# Tuning a minibinder against an alpha/beta hydrolase

The surface this binder covers is built almost entirely from loops, which offer aromatic rings, prolines, glycines, a methionine and a few acidic side chains. It belongs to an alpha/beta hydrolase from the bacterial candidate phyla, and the binder is a helical miniprotein of 68 residues. Nobody has measured binding here: every structure and outcome comes from computer prediction.

Target sequence: MKNAIILHAMGNTPNDFWYPWLKSNLEQRGYDVWAPQLPDTNNPQISNWVPYIINNGKFNEDTILIGHSAGAAVILSVLEELKVKISQAIIVSGFSTYPGGDGILKPIYDWEKIRNSAEEIVIINSDDDPYGHNDTRGRIMFDMLDMPNSAQIILKKQGHMGTEEFNQEYKKFPLLLRLVK

Starting binder: GEELKKKFKKIYKKLLRFMLKIFFKNPDDKDLTKKKGLEFLRKNSTIKFTEEEEKEFVKQTMLAVLYK

At the start, the binder's first helix lies across target Y98, P99, Y131 and the stretch from E165 to N167. The end of its third helix and its C-terminus reach target M10, G101, D102, Y131, H133 and E165. Each round mutates the running best, initially the starting binder. Mutations always refer to binder residues.

## Round 1: K68Y

The binder's terminal K68 rests against target M10 and Y131, forms a salt bridge with E165, and hydrogen-bonds to H133 through its backbone. Does K68Y bind less or more avidly than the running best?

Prediction: Less avidly.

The model finds no reliable placement for this variant. Tyrosine cannot pair with a carboxylate as lysine does, so the missing salt bridge is a likely cause.

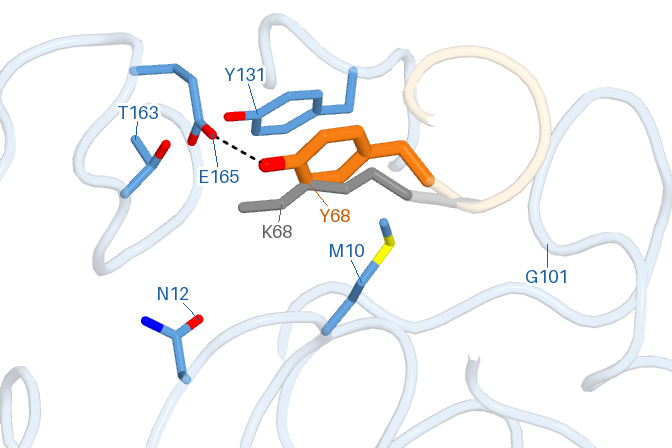
K68Y near target M10, Y131 and E165, with the old side chain gray, the new one orange and target residues blue. Here and below, any dashes link polar atoms that lie close in one sampled model; a bond that most other predictions lack is treated as absent in the text.

## Round 2: F23Y

F23, in the first helix, leans on target Y98 and P99. Does F23Y bind more tightly?

Prediction: No, binding is essentially unchanged.

Tyrosine keeps the contact with P99 but not Y98. The ring seems to do the work, and the hydroxyl brings no gain.

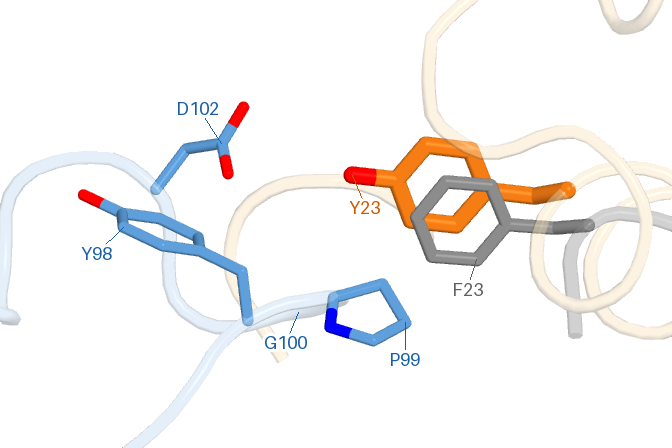
F23Y beside target Y98, P99 and D102.

## Round 3: Y12H + F23D

Both sites are in the first helix, where Y12 grazes target E165 and F23 meets Y98 and P99. Does Y12H + F23D cost us anything in binding?

Prediction: Yes, binding is lost.

No dependable complex emerges. Aspartate is a poor substitute for a ring lying against proline, though the histidine may share the blame.

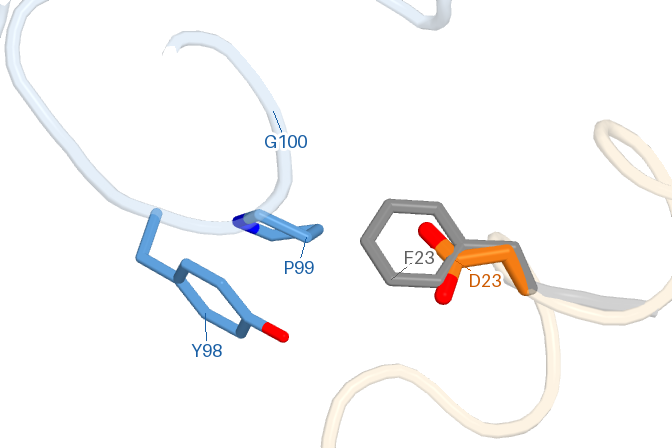
F23D, overlaid on the earlier pose, near target Y98, P99 and G100.

## Round 4: K13N

K13, in the first helix, hydrogen-bonds to target N167. Does K13N show enhanced affinity?

Prediction: No, comparable.

The shorter asparagine only brushes target E164 and E165. Elsewhere, binder E2 hydrogen-bonds to target N42 and binder Y67 meets N43. The N167 bond appears dispensable, or these contacts offset its loss.

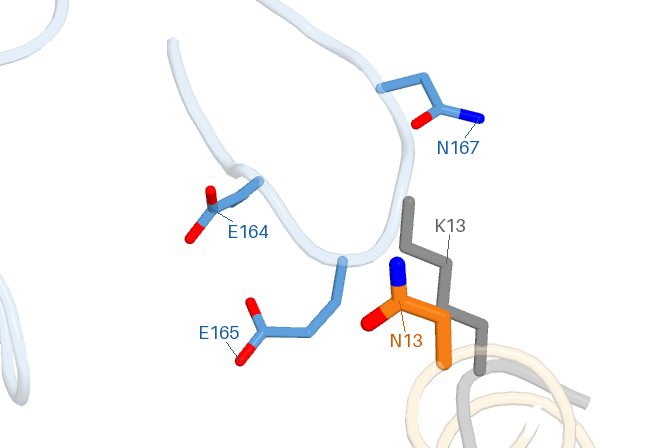
K13N near target E164, E165 and N167.

## Round 5: L20R + P27D

L20, in the first helix, nestles against target Y131 and F166. P27, in the following loop, touches target P99 and makes a backbone hydrogen bond to Y98. Is L20R + P27D worth synthesizing for tighter binding?

Prediction: No, it probably binds worse.

The binder's position becomes uncertain. Both mutations put charges at nonpolar contacts, and either could be responsible.

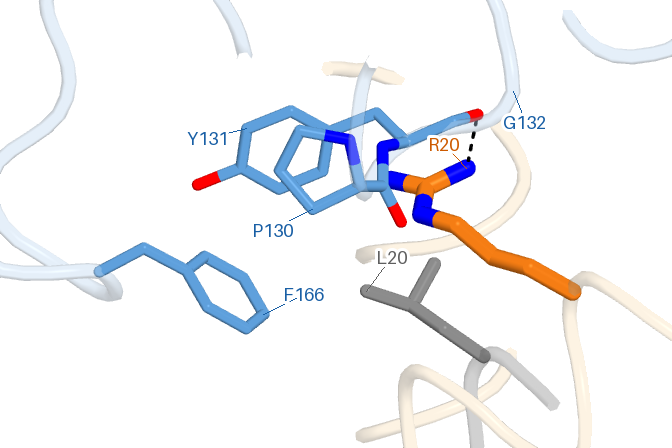
L20R among target P130, Y131, G132 and F166.

## Round 6: K68S

The terminal K68 still lies along target M10 and Y131 and pairs with E165. Does K68S bind less or more avidly?

Prediction: Less avidly.

Again there is no trustworthy pose. Small serine fares like bulky tyrosine, which points to the lost charge more than to size.

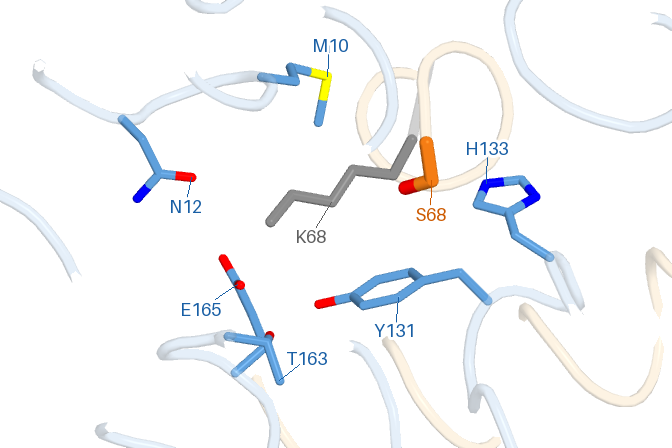
K68S near target M10, Y131, H133 and E165.

## Round 7: R17K

R17, in the first helix, lies against target F166 and hydrogen-bonds to the backbone of E165. Does R17K bind more tightly?

Prediction: No, binding stays about the same.

Lysine keeps the F166 contact without the hydrogen bond, while binder K13 settles against target E165. A long, positive side chain of either kind seems adequate.

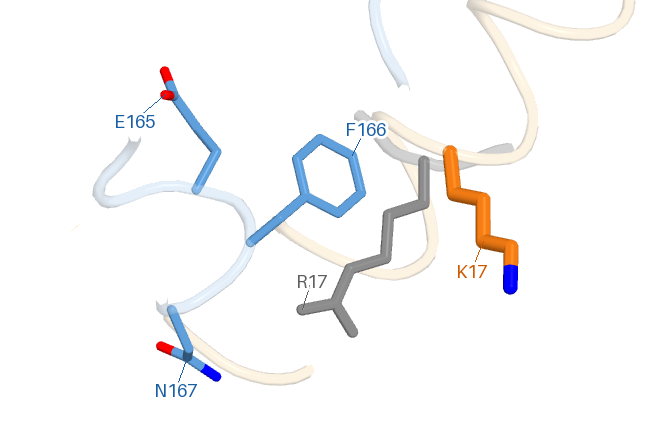
R17K beside target E165, F166 and N167.

## Round 8: L66R

L66, in the third helix, makes backbone-to-backbone hydrogen bonds with target G101 and D102. Does L66R cost us any binding?

Prediction: No cost; binding holds.

Arginine only skims target Y98 and G100 to D102. Binder F24 and V65 pick up contacts with target Y98, and binder K68 hydrogen-bonds to the backbone of M10. These shifts may balance the lost bonds.

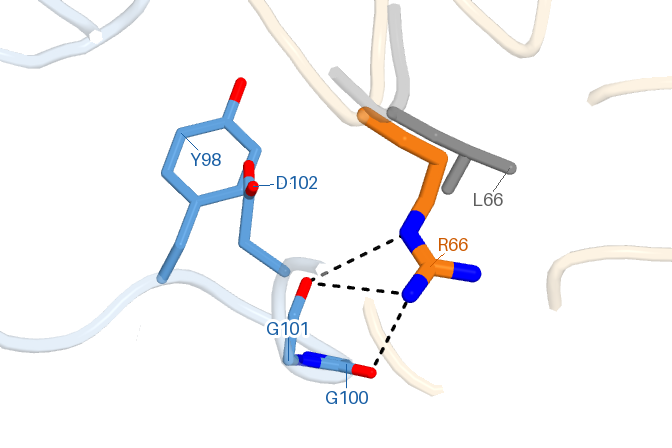
L66R near target Y98, G100, G101 and D102.

## Round 9: R17K + L66M

R17 contacts target E165 and F166, while L66 holds the backbone of G101 and D102. Does R17K + L66M show enhanced affinity?

Prediction: No, comparable.

The lysine now hardly reaches F166. Methionine preserves the backbone bonds and adds contact with D102, as might be expected when a bond needs no particular side chain. The starting binder remains the running best.

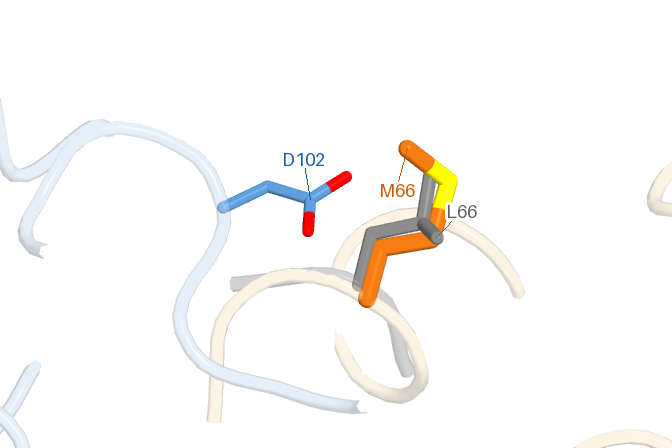
L66M beside target D102.

## Round 10: K68L

K68 offers a hydrocarbon stem to target M10 and Y131 and a charged tip to E165. Is K68L worth synthesizing for tighter binding?

Prediction: No, it probably binds worse.

The model cannot dock it with confidence. Leucine supplies hydrocarbon without charge, strengthening the inference that this design relies on a positive partner for E165.

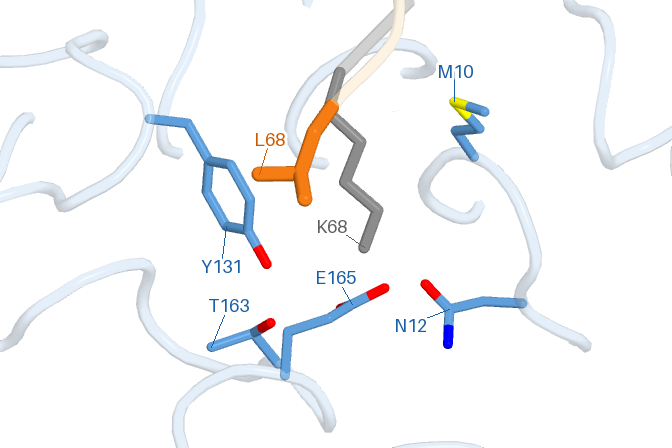
K68L, overlaid on the earlier pose, near target M10, Y131 and E165.

## Round 11: A64K

A64, in the third helix, has no consistent contact with the target. Does A64K bind less or more avidly?

Prediction: More avidly, by a large margin.

The new lysine lies along target M10 and forms a salt bridge with E165. Binder K68 gives up that bridge and gains contact with target H160. A lysine anchored in a helix probably presents its charge more steadily than one at a loose terminus. A64K joins the running best.

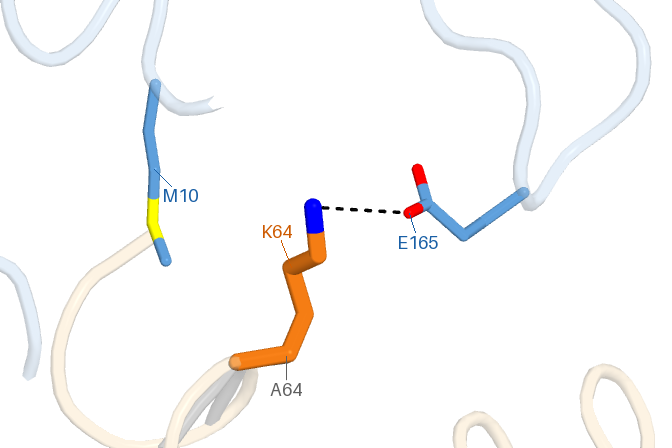
A64K beside target M10 and E165.

## Round 12: K64L + L66P

K64 now engages target M10 and E165, and L66 bonds to the backbone of G101 and D102. Does K64L + L66P bind more tightly?

Prediction: No; binding is far weaker.

No convincing pose remains. Leucine removes the salt bridge, while proline lacks a backbone NH and can distort a helix. Their effects cannot be separated here.

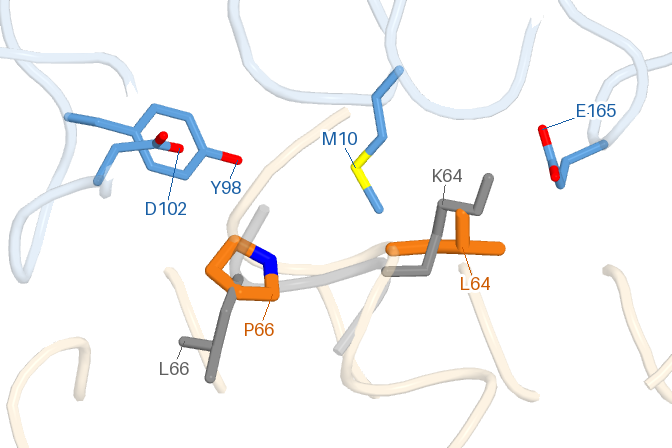
K64L + L66P near target M10, Y98, D102 and E165.

## Round 13: L20E

L20 sits against the rings of target Y131 and F166. Does L20E cost us any binding?

Prediction: Yes, a great deal of binding is lost.

The complex is no longer reliably modelled, and this time position 20 alone is responsible. Covering a charge with aromatic rings probably strips its water without enough compensation, which could also apply to the arginine of round 5.

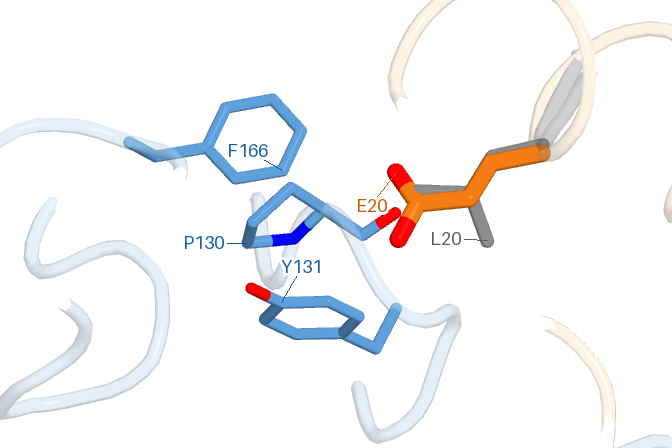
L20E, overlaid on the earlier pose, near target P130, Y131 and F166.

## Round 14: F23Y

In the running best, which now carries K64, F23 rests on target P99. Does F23Y show enhanced affinity here?

Prediction: No, diminished.

Tyrosine keeps P99 and hydrogen-bonds to target D102, and binder L16, L66 and Y67 gain contacts. However, binder R17 loses its bond to target E165, and binder K68 leaves H160. The hydroxyl may pull the binder slightly out of place. The same mutation is neutral in round 2, so its effect seems to depend on context.

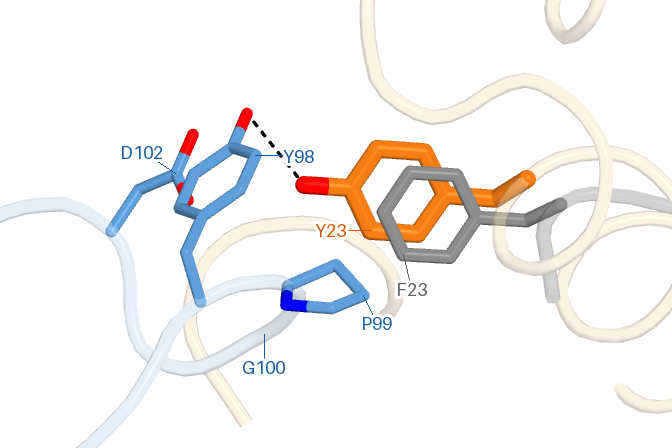
F23Y near target Y98, P99, G100 and D102.

## Round 15: F24R

F24, in the first helix, covers target P99, Y131 and G132. Is F24R worth synthesizing for tighter binding?

Prediction: Probably not; binding looks unchanged.

Arginine trades those contacts for a hydrogen bond to the backbone of target P130. Binder L66 and Y67 also meet target D102 and N43, respectively. This site may be open enough to accommodate a charge.

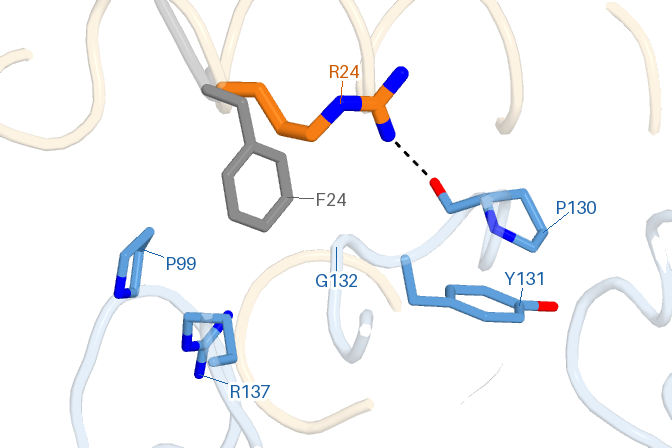
F24R near target P99, P130, Y131 and G132.

## Round 16: K68G

K68 now touches target M10, Y131 and H160, and its backbone bonds to H133. Does K68G bind less or more avidly?

Prediction: More avidly.

Glycine's backbone hydrogen-bonds to target S69. Binder L63 reaches target M10, and K64 bonds to that residue's backbone. Binder F24 shifts from target P99 to P130, binder P27 also leaves P99, and binder L66 loses its bond to G101.

The earlier replacements at 68 all lack K64. With that lysine serving E165, dropping the terminal side chain probably lets the tail sit deeper. K68G is carried forward.

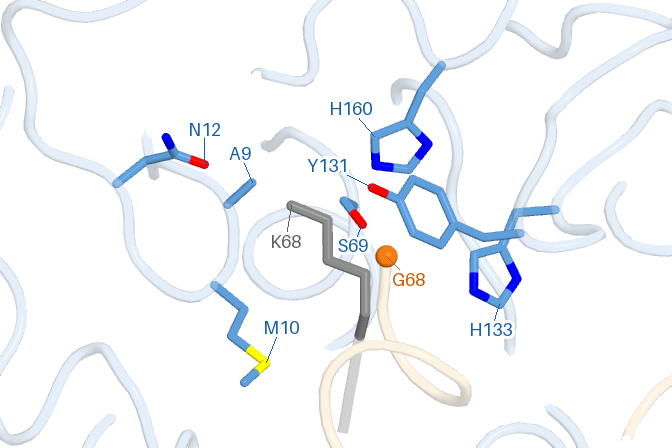
K68G near target M10, S69, H133 and H160.

## Round 17: F24L

F24 now lies against target P130, Y131 and G132. Does F24L bind more tightly?

Prediction: No, binding is essentially unchanged.

Leucine makes only glancing contact with those residues and target R137. Together with the arginine result, this suggests that the ring is optional.

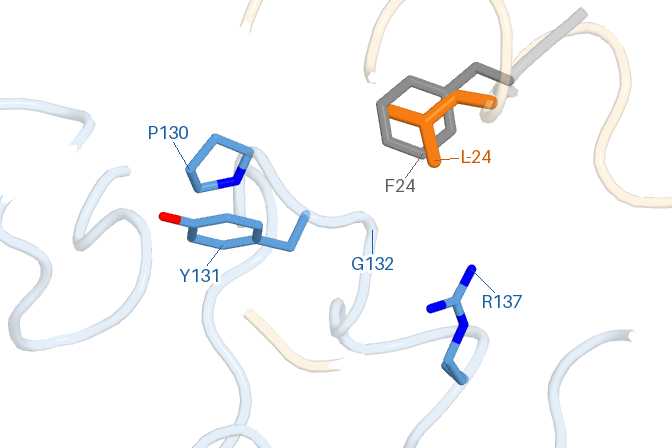
F24L near target P130, Y131, G132 and R137.

## Round 18: K30M + V65A

K30, in the second helix, brushes target Y98, P99, G101 and D102. V65, in the third, grazes target Y131. Does K30M + V65A cost us any binding?

Prediction: No, it gains binding.

Methionine settles onto target P99, while alanine only skims Y98 and Y131. Binder Y67 loses a hydrogen bond to the backbone of target D102. A nonpolar side chain plausibly suits proline better than lysine does, but neither mutation is tested alone. Both are kept.

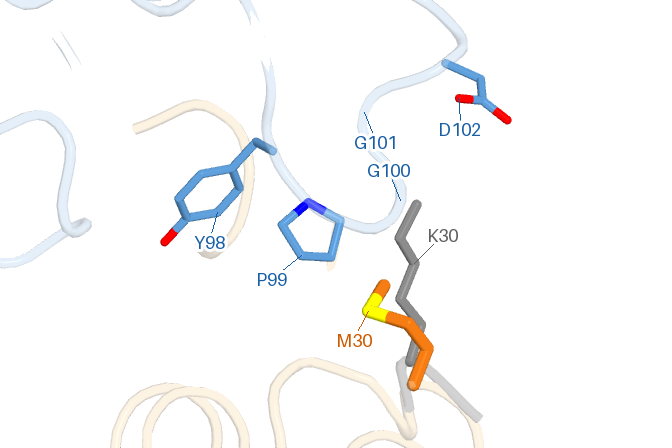
K30M near target Y98, P99, G101 and D102.

## The resulting binder

The best design overall carries K30M + A64K + V65A + K68G. It is predicted to bind far better than the start, with a confidently modelled interface.

Final binder: GEELKKKFKKIYKKLLRFMLKIFFKNPDDMDLTKKKGLEFLRKNSTIKFTEEEEKEFVKQTMLKALYG

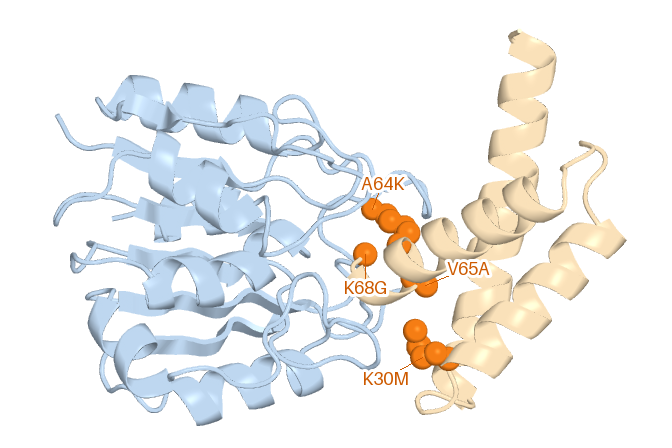
The final complex, with the target pale blue, the binder pale orange and the mutated side chains as orange spheres.

## What this target wants

The predictions favor a positive partner for target E165, best supplied by a lysine at binder position 64 that also lies along target M10. With that in place, they favor glycine at 68, whose backbone bonds to target S69 and H160 in the final model. Binder Y67 nestles among target M10, P44, A70, F95, G101 and I104. It looks like an anchor, although no round mutates it.

Along the first helix, the predictions favor nonpolar leucine at 20 against target Y131 and F166, and phenylalanine at 23 against Y98 and P99. Methionine at 30, introduced with alanine at 65, extends the nonpolar cover of P99. Positions 13, 17, 24 and 66 tolerate some substitutions with no predicted gain.

The predictions argue against charge at 20, tyrosine at 23 once K64 is present, and leaving target E165 without a lysine partner. Aspartate at 23 or 27 and proline at 66 are also suspect, though each appears only alongside another mutation.